Scientist: The target is an anti-sigma factor antagonist from Bacillota, and the binder is a nanobody.

Target: MAELKINVPENFSVEEADAFRQEINGMFDGGEKQFLFDFSRCVFIDSTGLGVLVGIHKKCVKLGGTLKLKSISSQVMRVFELTRLDKVFDIQA

Starting nanobody: QVQLVESGGGSVQPGESLRLSCQASGRMFGLLTMAWYRQAPGKQRELVARITSGGNAKYGDSAWGRFTISRDNTRNTVYLQMTSLNVEDTAVYYCNGKISPLVINPDKREYWGRGTQVTVSS

Folding the sequences together gives this model.
């Protein structure tokens, strides 16, 4: 199956991160397991948003699917680097 | 493609309850924000309730407090539990599905069922 392309929220934190998590879980329940997350709109991420991404990554692995990330700004990438999550995720050029 | 098929409509007396179901064909149900709309004779179609794939529900003014929308993404089904029905609730109820705005460039964004009649009368 082709991967599902998803826009990540502009502010990937707190309530927006939780709403995003819930909607992706609905897609998992519906049988989706291969995702490409587009960060082109994302200007901010915090620990809540990072935790959501880690949870989604783990679920993709469990289901035999994939999670790829793309279009991450330098500002957001620095957060990934500080937490070493840049080594965990499949980040596209 | 997705087909939406409503069921559970019928005739009831004021004060009674009714549960509507909408079954979706295909694998796209988890991508859909599901909704119930209704249209009484001579009136415009109005939103009754909607629910995101993640389970966040919103209600129209006429439904708030009396109706509950829910969904089961593993069974491709959305429900509308209607309680305390009155004559003004008489309408054709339509199942609607819109692709989540999170999804980039979907082939088709919106789907409609054919509707199920709900009649409330003494």
């Amino acid at each position: 199956m082709a991967e599902l392309k998803i826009n990540v929220p502009e502010n990937f934190s707190v309530e927006e991160a939780d709403a995003f998590r819930q909607e992706i879980n609905g897609m998992f329940d519906g049988g989706e397991k291969q995702f490409l997350f587009d960060f082109s709109r994302c200007v901010f991420i915090d620990s809540t948003g990072l935790g959501v991404l880690v949870g989604i990554h783990k679920k993709c692995v469990k289901l035999g699917g994939t999670l790829k990330l793309k279009s991450i700004s330098s500002q957001v990438m620095r957060v990934f680097e500080l937490t070493r999550l840049d080594k965990v995720f499949d980040i596209q050029a | 493609q997705v087909q939406l098929v409503e069921s559970g409509g019928g005739s009831v007396q004021p004060g009674e309850s009714l549960r509507l179901s909408c079954q979706a064909s295909g694998r796209m149900f988890g991508l859909l924000t599901m909704a119930w709309y209704r249209q009484a004779p001579g009136k415009q179609r109005e939103l009754v309730a909607r629910i995101t794939s993640g389970g966040n529900a919103k209600y129209g003014d006429s439904a708030w407090g009396r109706f509950t929308i829910s969904r089961d993404n593993t069974r491709n089904t959305v429900y509308l539990q209607m309680t305390s029905l009155n004559v003004e609730d008489t309408a054709v109820y339509y199942c609607n599905g819109k692709i989540s705005p999170l999804v980039i460039n979907p082939d088709k964004r919106e789907y409609w069922g054919r509707g199920t009649q709900v009649t409330v009368s003494s």

Where is the site?

Colleague: It spans the target's N-terminal strand, around Leu4 to Asn7, and a helix face from Phe20 to Gly30, with Glu32 just beyond. Numbering is sequential along each chain, rather than by an antibody scheme. All structures and binding changes here are computed predictions, not observations.

Scientist: In the first trial, would S53Y with S100P leave the nanobody binding any differently from the start?

Colleague: Yes, more weakly, by prediction. In CDR2, Ser53 only grazes the target helix, whereas tyrosine packs there and hydrogen-bonds to target Asp29. However, proline in CDR3 gives up Ser100's hydrogen bond to target Glu23, and the nanobody's framework Asn73 loses its hold on target Gly26 and Asp29.

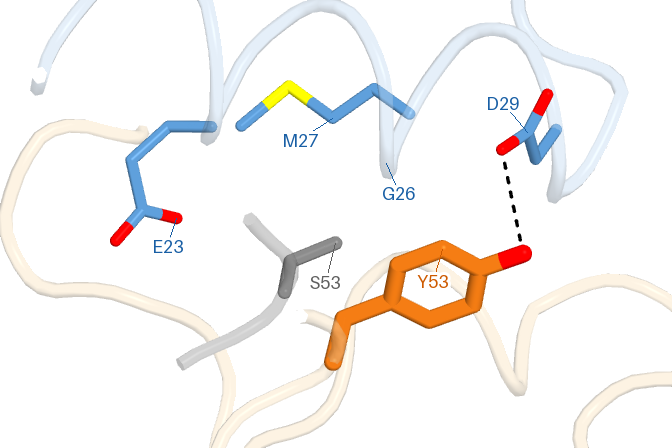
S53Y near target Gly26 and Asp29, with the old side chain gray, the new one orange and target residues blue. In every panel, a dashed line is a polar contact in that particular model; the discussion ignores those that don't recur across predictions.

Scientist: Does the R27T and G54L variant lose affinity?

Colleague: Yes, it is predicted to, so the starting design stays. Both positions initially make little contact. Threonine in CDR1 now packs against target Met1, and leucine in CDR2 against target Gln22. Asn73 again lets go, so the added packing may come at the cost of fit nearby.

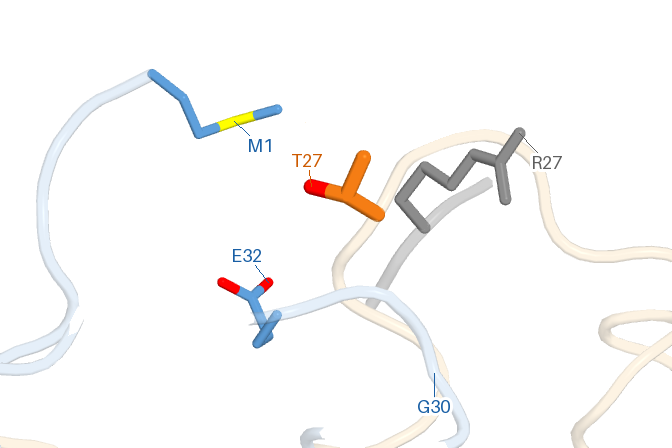
R27T with target Met1, Gly30 and Glu32.

Scientist: Does S53I with L102G show enhanced affinity?

Colleague: No, predicted affinity is comparable, and neither substitution is kept. Glycine in CDR3 retains the backbone hydrogen bond to target Asn7 but loses Leu102's packing on target Phe20 and Glu23. Ile53 packs on target Gly26 and Met27, and CDR2 gains hydrogen bonds to Glu23. Gain and loss may cancel.

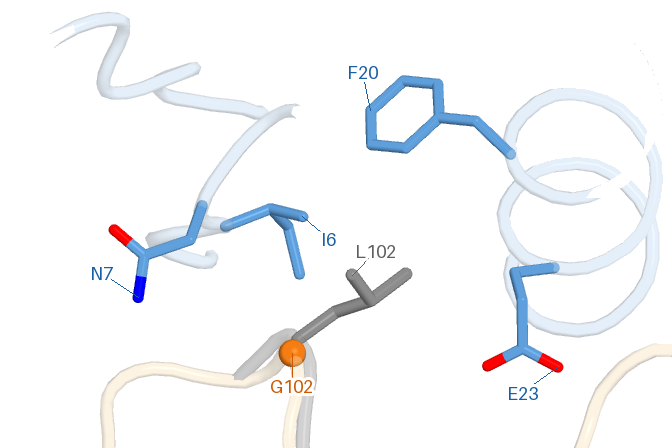
L102G with target Asn7, Phe20 and Glu23.

Scientist: Would you expect L31Y with I104V to help engage the target?

Colleague: No, they should hinder engagement. In CDR1, Leu31 packs on target Leu4, Met27 and Glu32, and tyrosine loses the last of these. In CDR3, valine keeps Ile104's backbone bond to target Lys5 but no longer reaches target Asn7 or Asp38. Either loss could matter.

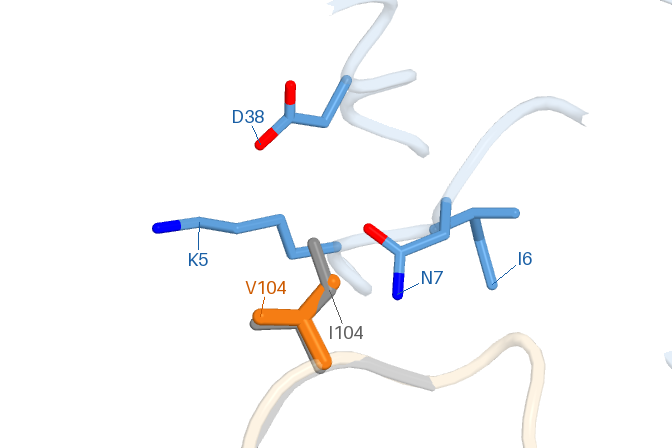
I104V with target Lys5, Ile6, Asn7 and Asp38.

Scientist: Would G30S with S53W change binding?

Colleague: Yes, modelled binding is weaker. The nanobody's Ser30, in CDR1, skims the helix much as its glycine does. Trp53 packs on target Gly26, while Asn73 loses its contacts, as in the tyrosine trial. A large ring may crowd that spot.

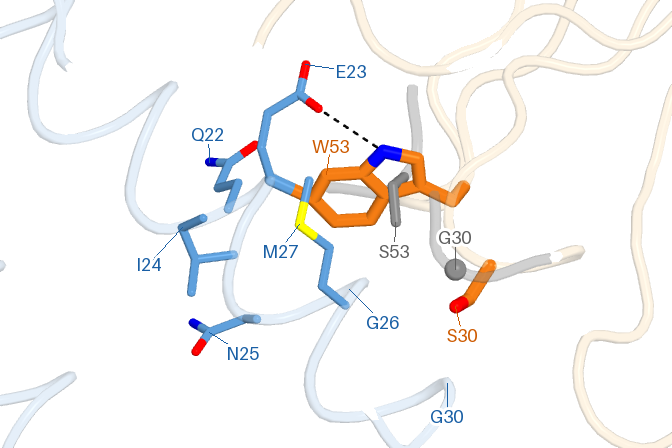
S53W and G30S beside target Glu23, Gly26, Met27 and Gly30.

Scientist: Does G30S with K58E lose affinity?

Colleague: No, it gains a great deal in the predictions and becomes the best design so far. The contacts don't explain why. Ser30 adds only a faint touch on target Glu32, and CDR2 position 58 has no steady contact as lysine or glutamate. Both substitutions carry forward.

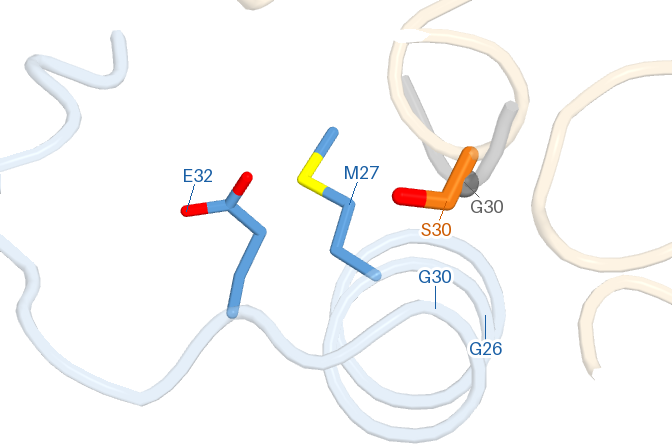
G30S with target Gly26, Met27, Gly30 and Glu32.

Scientist: Does L31F with S53N enhance affinity over that design?

Colleague: No, predicted affinity is greatly diminished. Asn53 gains a hydrogen bond to the backbone of target Glu23, but Phe31 loses leucine's packing on target Met27. A rigid ring may fit there less well than an aliphatic chain, though asparagine could share the blame.

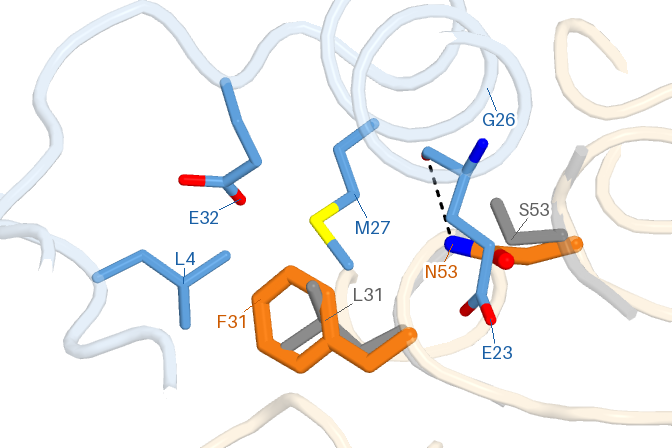
L31F and S53N with target Leu4, Glu23, Met27 and Glu32.

Scientist: Would you expect L31I with I104M to help?

Colleague: No, modelled engagement seems unaffected, and neither is kept. Ile31 holds target Leu4 and Met27, though not Glu32. Met104 reproduces isoleucine's contacts along the strand. These hydrophobic exchanges appear to preserve most of the fit.

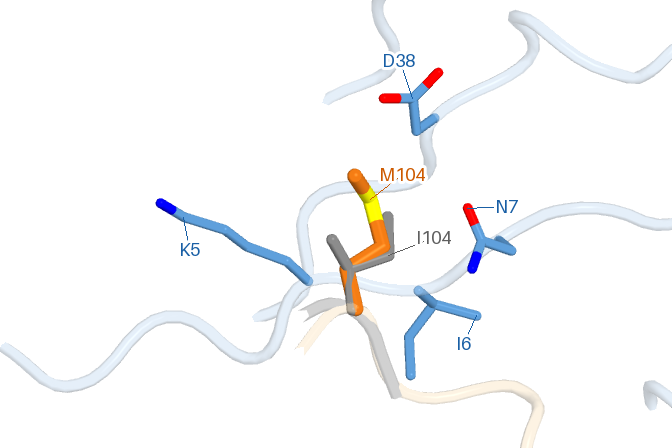
I104M with target Lys5, Ile6, Asn7 and Asp38.

Scientist: Would S30D with G54R bind any differently?

Colleague: Yes, far more weakly, by prediction. The model cannot place this variant reliably, so there are no new contacts to interpret. Aspartate might be repelled by target Glu32, which Ser30 lies near, or arginine might crowd the helix, but both ideas are guesses.

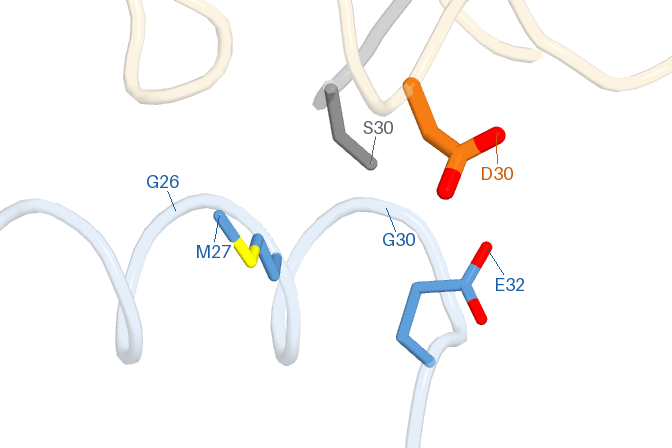
S30D with target Gly26, Met27, Gly30 and Glu32.

Scientist: Does L31F with G54M lose affinity?

Colleague: Yes, the computed loss is large. This time Phe31 keeps target Met27 but loses Leu4. Met54 packs on target Gln22, and Asn73 loses its bond to the Gly26 backbone. A new salt bridge from nanobody Arg27 to target Glu32 apparently cannot compensate.

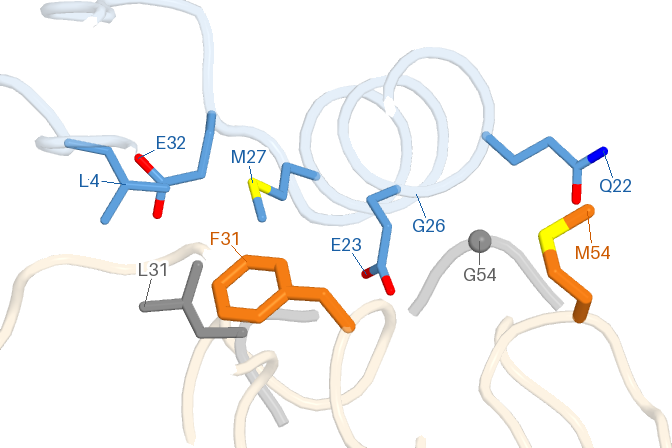
L31F and G54M with target Leu4, Gln22, Met27 and Glu32.

Scientist: Does L31A with L102A show enhanced affinity?

Colleague: No, it is predicted to fall sharply. Ala31 has no steady target contact, and Ala102 keeps only the backbone bond to target Asn7. Shortening both leucines removes packing on target Leu4, Met27 and Phe20, probably leaving hydrophobic surface uncovered.

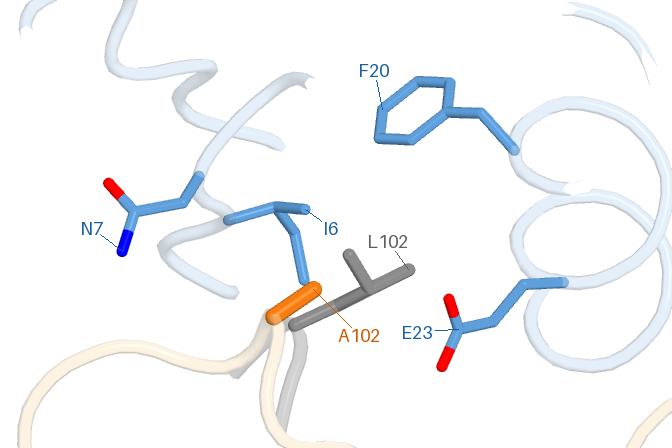
L102A with target Asn7, Phe20 and Glu23.

Scientist: Would you expect G54Q with I104D to help?

Colleague: No, they should hinder engagement severely. Gln54 hydrogen-bonds to the backbone of target Gln22, but Asn73's hydrogen bond disappears. Asp104 loses isoleucine's packing on target Ile6 and puts a negative charge near target Asp38, where repulsion is plausible.

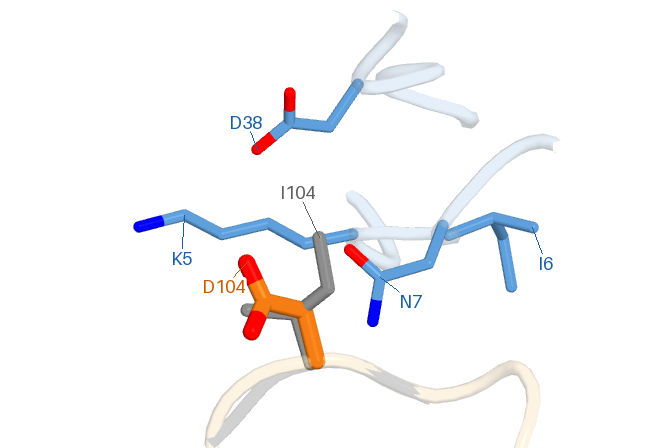
I104D with target Lys5, Ile6, Asn7 and Asp38.

Scientist: Would S53V with P106I change binding?

Colleague: Yes, predicted binding is stronger, making this the best design so far. Val53 packs on target Glu23, Gly26 and Met27, which serine only brushes, and the nanobody's Gly54 gains a backbone hydrogen bond to Glu23. A compact branched side chain seems to suit this face. CDR3 position 106 has no steady contact before or after, although removing proline could reshape the loop.

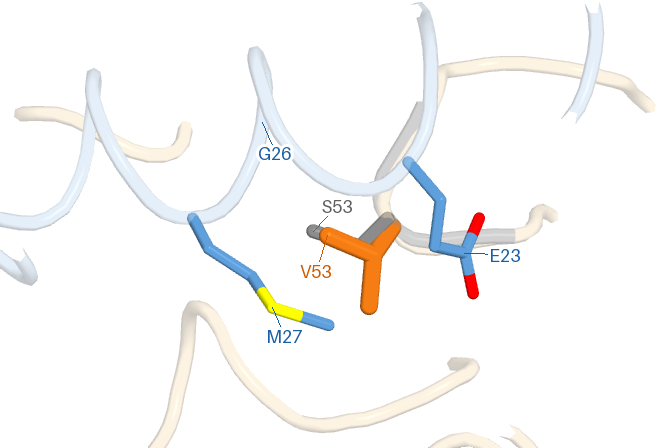
S53V with target Glu23, Gly26 and Met27.

Scientist: Does adding L31I and I104T lose affinity?

Colleague: No, it gains predicted affinity, and both join the best design so far. Ile31 keeps all of leucine's partners. Thr104 gives up packing on target Lys5 and Ile6, but still packs on Asn7 and adds a side-chain hydrogen bond to the Lys5 backbone, which may secure the strand pairing. Nanobody Ser30 also now hydrogen-bonds to target Glu32.

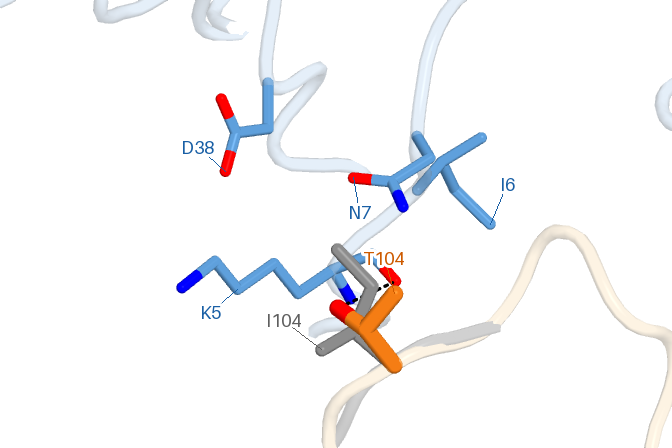
I104T with target Lys5, Ile6 and Asn7.

Scientist: Does G54R with T104S enhance affinity further?

Colleague: No, modelled affinity is much diminished. Ser104 keeps threonine's hydrogen bonds but, lacking its methyl group, loses the packing on target Asn7. Arg54 trades glycine's backbone bond to target Glu23 for packing on Gln22, and Asn73 detaches from the helix.

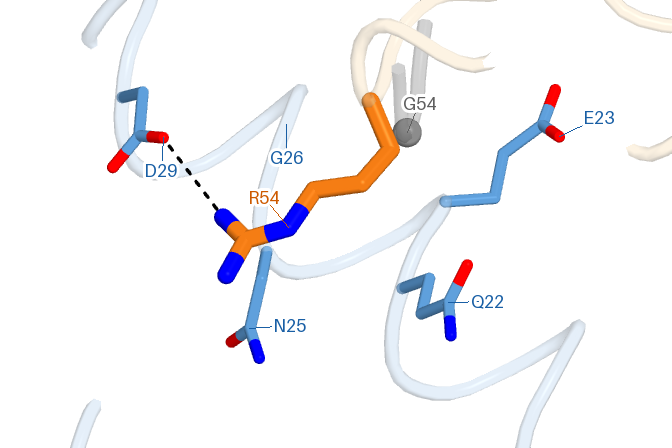
G54R with target Gln22, Glu23, Gly26 and Asp29.

Scientist: Would you expect N56I with S100E to help?

Colleague: No, they should hinder engagement. In CDR2, isoleucine cannot make Asn56's hydrogen bond to target Gln22. Glu100 packs on target Met27, but replaces serine's hydrogen bond to Glu23 with a like charge beside it, which is probably unfavorable.

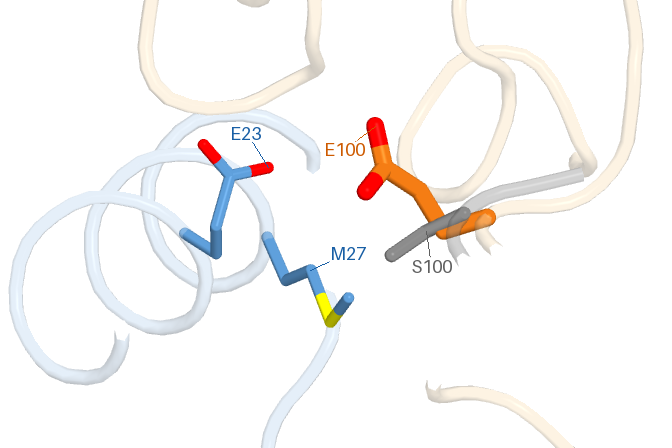
S100E with target Glu23 and Met27.

Scientist: Would G54A with S100T bind any differently?

Colleague: Yes, more weakly, by prediction. Thr100 preserves serine's hydrogen bond to target Glu23, though nanobody Leu102 stops packing on target Ile6. Ala54 packs on target Gln22 but loses the backbone bond to Glu23, suggesting that even a methyl group may be unwelcome there.

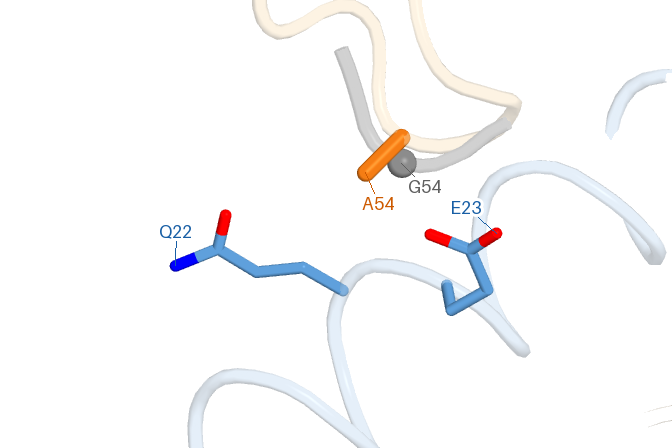
G54A with target Gln22 and Glu23.

Scientist: Which design is best overall?

Colleague: The one carrying G30S, L31I, S53V, K58E, I104T and P106I. It is predicted to bind far better than the start, with a confidently modelled interface.

Final nanobody: QVQLVESGGGSVQPGESLRLSCQASGRMFSILTMAWYRQAPGKQRELVARITVGGNAEYGDSAWGRFTISRDNTRNTVYLQMTSLNVEDTAVYYCNGKISPLVTNIDKREYWGRGTQVTVSS

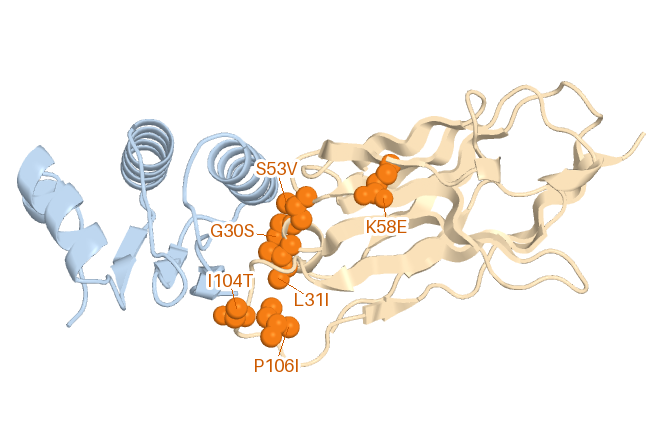
The final complex, with the target pale blue, the nanobody pale orange and side chains that differ from the start as orange spheres.

Scientist: So what does this target want from a binder?

Colleague: Substitutions come in pairs, so individual preferences are inferences. The predictions favor a CDR3 that pairs with the target strand, with Leu102 bonding to Asn7 and covering Ile6 and Phe20, and Thr104 and Asn105 bonding to the Lys5 backbone. They favor branched aliphatic side chains on the nanobody at Ile31, against target Leu4 and Met27, and Val53, against the helix. Compact polar groups complete the interface: nanobody Ser30 bonds to target Glu32, Asn56 to Gln22, Asn73 to Gly26, and Ser100 and the Gly54 backbone to Glu23. Glu58 and Ile106 accompany predicted gains without a clear contact role.

The predictions argue against aromatic rings at nanobody positions 31 and 53, trimming 31 and 102 together, and acidic side chains facing target Glu23 or Asp38. They also favor leaving Gly54 alone, since every variant that replaces it fares worse.